Tuning an antibody Fv against a CdiI immunity protein

The target is a CdiI immunity protein domain-containing protein: MDKTYLKDAYILSVYDYKDFEKSFLGEFLSGVVIDDETFRFRPFEQMVTSKIVSKSADEDKLEIYTHSESCYVIDADHKLIDISFVELVVMRAGAYSVDRVLEMREQLKSQNKSH

The starting Fv, with VH and VL each numbered sequentially, is: VH: QVQLPESGPRLVKPSETLSLTCSVSGESISSDDYQWTWIRQHPGKGLEWIGNINRKGDAAYSPSLKTRLTISIDTSKNQFYLRLNSATAADTAVYYCARLEVLDPEYSSYTVYIDVWGQGTTVTVSS VL: DIVMTQSPLSLPVTPGEPASISCRSSQSLVDSAGRNILDWYLQKPGQSPQLLIYLASNRASGVPDRFSGSGSGTYFTLKISRVEAEDVGVYYCMQSRFYQDTFGQGTKVEIK

Nothing here was measured: every structure and every effect on binding is a computed prediction.

Round 1 pairs two substitutions in CDR-L3, VL Y99F and Q100P. VL Y99 lies against target I34, D35, D36 and P43 and hydrogen bonds to the backbones of I34 and F41, while VL Q100 rests on target F39. The pair is expected to weaken binding, so the starting design remains the current lead. No reliable pose emerges. Either the lost hydroxyl or a loop constrained by proline could be responsible.

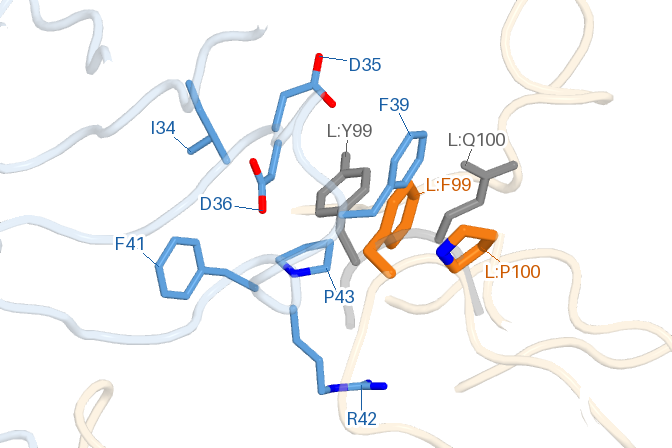
VL Y99F and Q100P near target I34, D35, F39 and P43, with old side chains in gray, new ones in orange and target residues in blue. Here and below, any dashes link polar atoms that lie close in one sampled model; some don't hold up in repeat predictions, and the text doesn't count them.

Round 2 tries VH N54P in CDR-H2, where the asparagine sits against target F44. As a variant of the current lead, N54P is a weaker predicted binder and is dropped. Its placement on the target is uncertain, but the asparagine's polar groups may help shape the loop beside F44 in a way proline cannot.

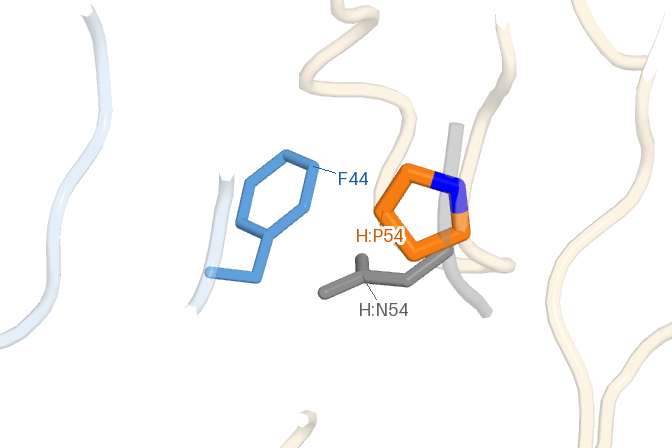
VH N54P beside target F44.

Round 3 makes VH S108T in CDR-H3. The serine touches target Q46 and A95 and hydrogen bonds to the A95 backbone. Swap in threonine and the Fv is predicted to bind much like the current lead, which stays in place. VH T108 touches target E45 and A95 without that hydrogen bond, while VH Y110 gains contact with target R42 and loses its bond to the F44 backbone. These changes may roughly cancel.

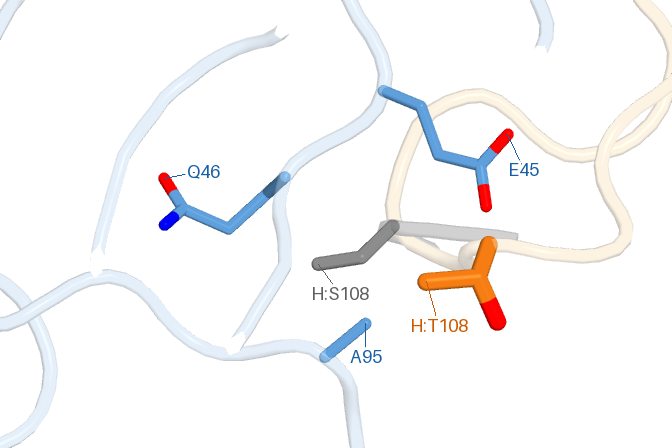
VH S108T near target E45, Q46 and A95, with the old binder laid onto the new pose.

Round 4 combines VH S109G in CDR-H3 with VL Y99R. The serine only grazes target G94 and A95, whereas the tyrosine covers target I34 to D36 and P43. Next to the current lead, this variant is predicted to bind worse, and it is set aside. There is no dependable pose to inspect. Arginine might seem a match for the target's aspartates, but it gives up a flat ring, and glycine may loosen CDR-H3.

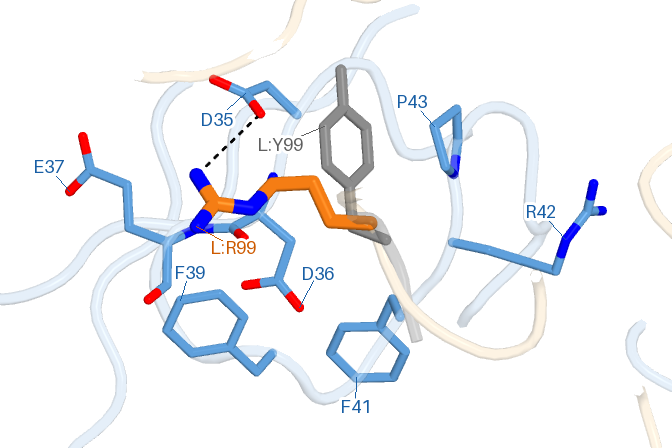
VL Y99R among target D35, D36, E37 and P43.

Round 5 brings VH D58Y together with VL Y99H. In CDR-H2, VH D58 touches target F44 and forms a salt bridge with K7, and VL Y99 still lies along target I34 to D36 and P43. The pair is expected to improve binding, and it becomes the current lead.

VH Y58 spreads over target K7, D8, V32 and F44 and hydrogen bonds to D8. VL H99 keeps the contact with target P43 and the backbone bond to F41, and now hydrogen bonds to D35. Elsewhere, VL D101 gains a salt bridge to target R42, while CDR-H3 loses some contacts. Rings that donate hydrogen bonds plausibly suit these acidic spots, though neither substitution can be credited alone.

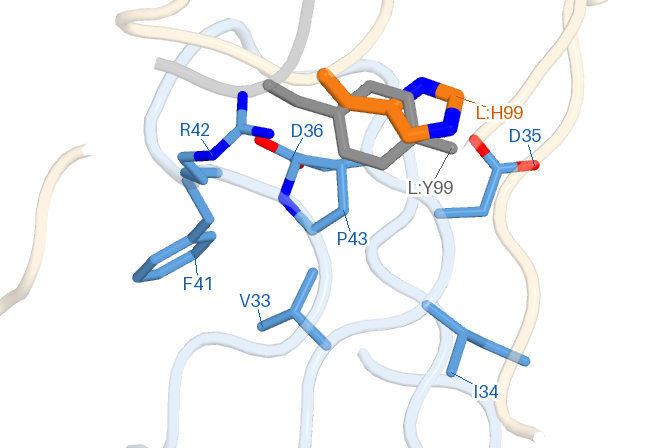
VL Y99H near target I34, D35, F41 and P43.

Round 6 tests VL R97Q in CDR-L3, where the arginine just brushes target R40, F41 and R42. The result is modelled as a weaker binder than the current lead, so arginine stays. Glutamine still skims target F41 and R42, and the contacts do little to explain the drop. The positive charge may matter, or arginine may support the loop.

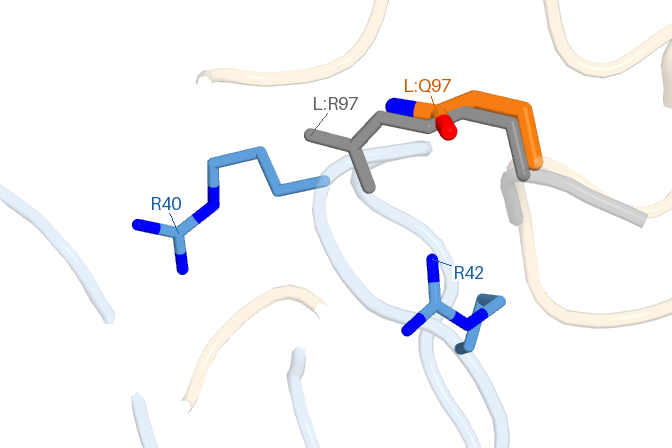
VL R97Q beside target R40 and R42.

Round 7 introduces VH A59P in CDR-H2, at an alanine in faint contact with target I34 and F44. With proline swapped in, the Fv ends up a far weaker predicted binder, and the change is discarded. No trustworthy pose results. Proline restricts the backbone and removes its amide hydrogen, which could distort the loop carrying VH Y58.

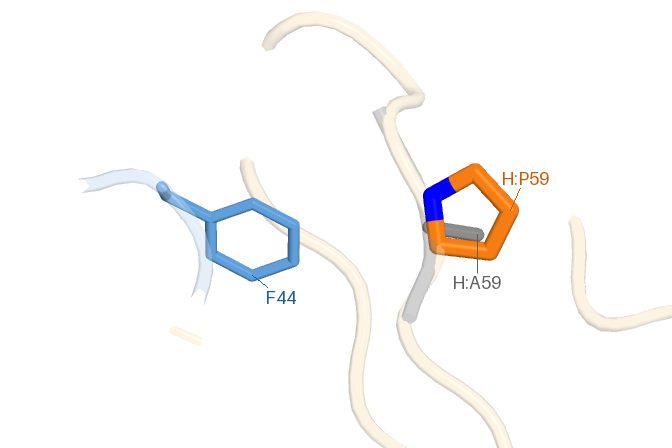
VH A59P near target F44.

Round 8 joins VH K56R in CDR-H2 with VH S108Q. The lysine has no consistent target partner, and the serine now only grazes target A93 and A95. Compared with the current lead, the variant binds worse in the prediction and is not kept. VH R56 forms a salt bridge with target D8 and VH Q108 meets A95, but VH V112 leaves target R42 and VL H99 loses its bond to D35. Those losses may outweigh the gains.

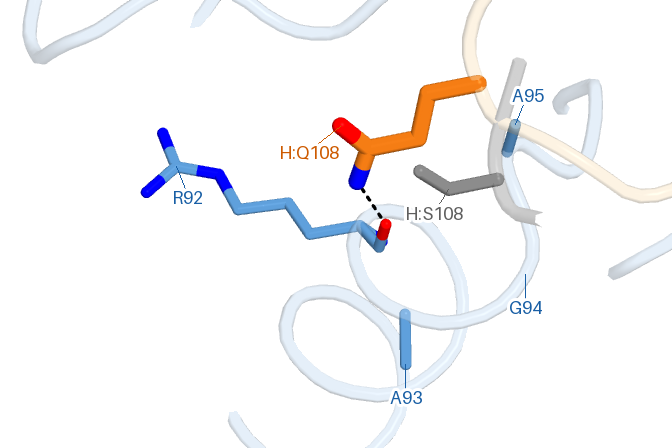
VH S108Q alongside target R92, A93, G94 and A95.

Round 9 makes VH N52I in CDR-H2, at another asparagine lying against target F44. N52I is expected to improve binding greatly, and it joins VH D58Y and VL Y99H in the current lead. The isoleucine reaches both P43 and F44 on the target. VL Q27 also gains a hydrogen bond to the target F39 backbone, although VH Y58 lets go of target V32 and VH A60 of F44. The likely benefit is that a nonpolar side chain covers these nonpolar rings without the cost of burying an amide.

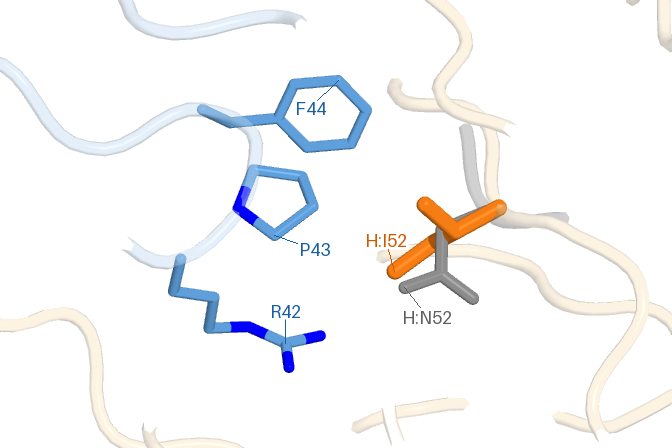
VH N52I beside target R42, P43 and F44.

Round 10 pairs VH Y110S in CDR-H3 with VL D101G in CDR-L3. The tyrosine rests on target E45, and the aspartate forms a salt bridge with R42. This variant of the current lead is a much weaker predicted binder and goes no further. The serine scarcely reaches target R42 and E45, and the glycine makes no lasting contact. A new hydrogen bond from VH Q35 to target R42 apparently cannot compensate, though the costs of losing the ring and the charge cannot be separated.

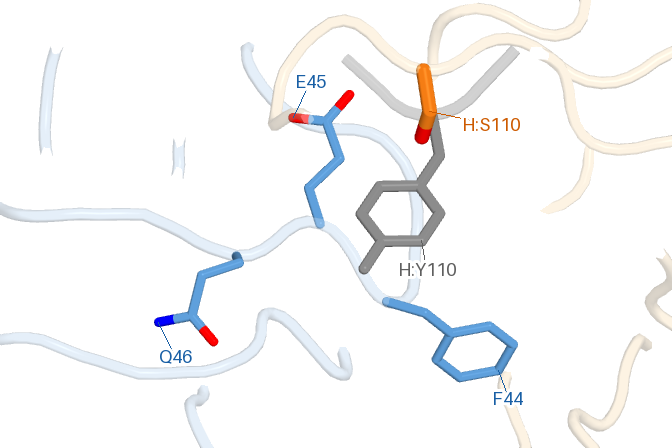
VH Y110S near target F44, E45 and Q46.

Round 11 tries VL R97H, with the arginine now lightly touching target R40, F41, R42 and E45. Put in histidine and predicted binding ends up weaker, leaving the current lead unchanged. Histidine brushes only target F41 and R42. VH Y58 picks up target I34, and VL Q27 loses its bond to F39. Like glutamine, histidine is shorter than arginine and largely uncharged, again suggesting a role for reach or charge.

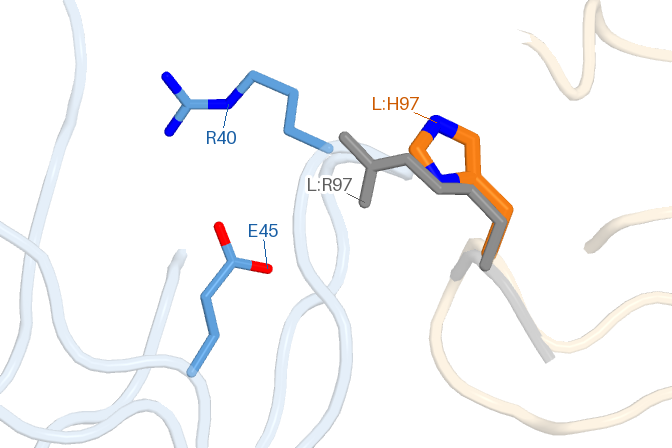
VL R97H with target R40 and E45.

Round 12 combines VH Q35E in CDR-H1 with VL F98L in CDR-L3. The glutamine touches target F44, and the phenylalanine lies against F39 and R40. Beside the current lead, the variant is computed to bind worse, and it is dropped. VH E35 stays on target F44 and adds a salt bridge to R42, but VL L98 makes only glancing contact, and VL I2 and Q27 lose their hold on target F39. A looser fit there may cost more than the salt bridge returns.

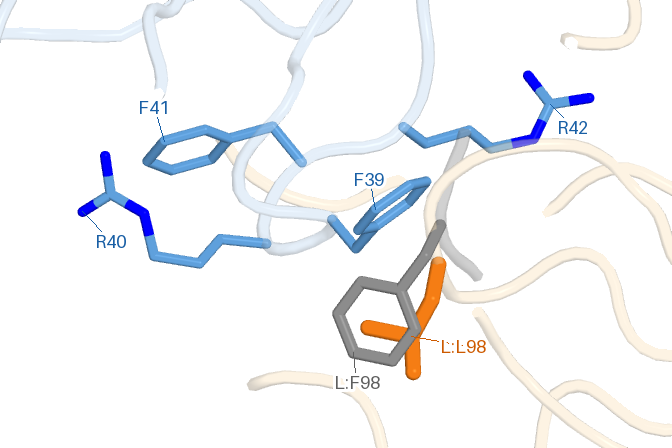
VL F98L near target F39, R40, F41 and R42.

Round 13 couples VL F98L with VH S108N. The phenylalanine covers target F39 and R40, and the serine sits against A95. These substitutions are expected to weaken binding, and neither is retained. Here leucine keeps both target partners, while the asparagine touches Q46 instead of A95. VL I2 and Q27 again lose their contacts with target F39, hinting that the aromatic ring organizes this patch, although F98L is not tested alone.

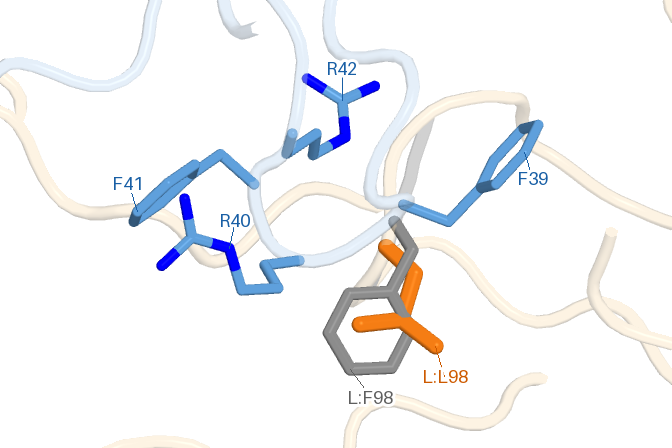
VL F98L alongside the target stretch from F39 to R42.

Round 14 makes VH N54I, replacing the CDR-H2 asparagine that touches target F44. As a variant of the current lead, N54I is predicted to be a weaker binder and is left out. Isoleucine still meets F44, and VH Q35 gains a hydrogen bond to target R42. However, VH I52 loses target P43, VH S108 loses A95, and VL Q27 loses its bond to F39. As the proline result suggests, a small polar residue may keep this loop well seated.

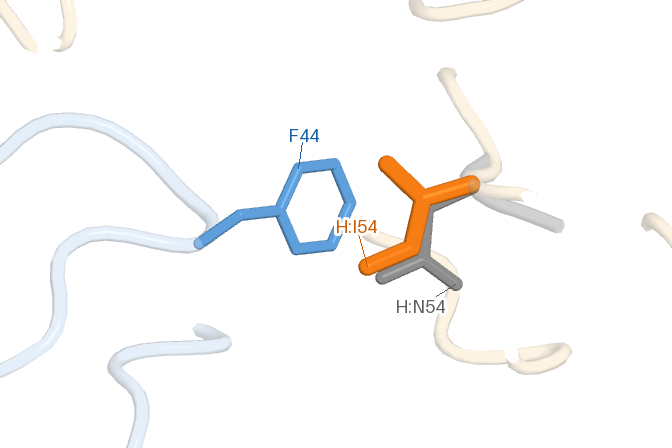
VH N54I beside target F44.

The best design carries VH N52I, VH D58Y and VL Y99H: VH: QVQLPESGPRLVKPSETLSLTCSVSGESISSDDYQWTWIRQHPGKGLEWIGIINRKGYAAYSPSLKTRLTISIDTSKNQFYLRLNSATAADTAVYYCARLEVLDPEYSSYTVYIDVWGQGTTVTVSS VL: DIVMTQSPLSLPVTPGEPASISCRSSQSLVDSAGRNILDWYLQKPGQSPQLLIYLASNRASGVPDRFSGSGSGTYFTLKISRVEAEDVGVYYCMQSRFHQDTFGQGTKVEIK

It is predicted to bind far better than the start, with moderate confidence in the modelled interface.

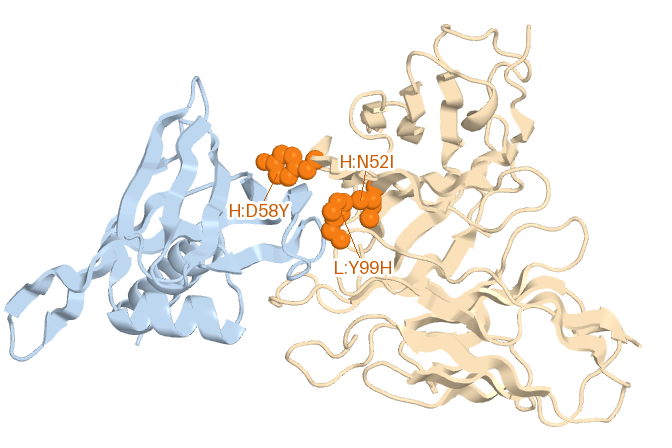
The whole final complex, with the target in pale blue, the binder in pale orange and side chains that differ from the start as orange spheres.

The predictions favor a binder that covers target P43 and F44 with a nonpolar side chain at VH 52, the clearest single gain, while keeping asparagine at VH 54 and glutamine at VH 35. They also favor, as a pair, tyrosine at VH 58 and histidine at VL 99, which hydrogen bond to target D8 and D35. Salt bridges link VL D101 to target R42, VH K56 to target D8 and VH K66 to target D35. Target F39 is held by the aromatic VL F98 with VL I2 and Q27, while VH Y110 rests on target E45. Serine or threonine serves at VH 108, next to target A95.

The predictions disfavor proline at VH 54 or 59, isoleucine at VH 54, and glutamine or histidine in place of VL R97, however slight its contacts look. Paired substitutions also argue, less directly, against shrinking VH Y110, VL F98 or VL D101, and against gaining a salt bridge at the expense of existing contacts.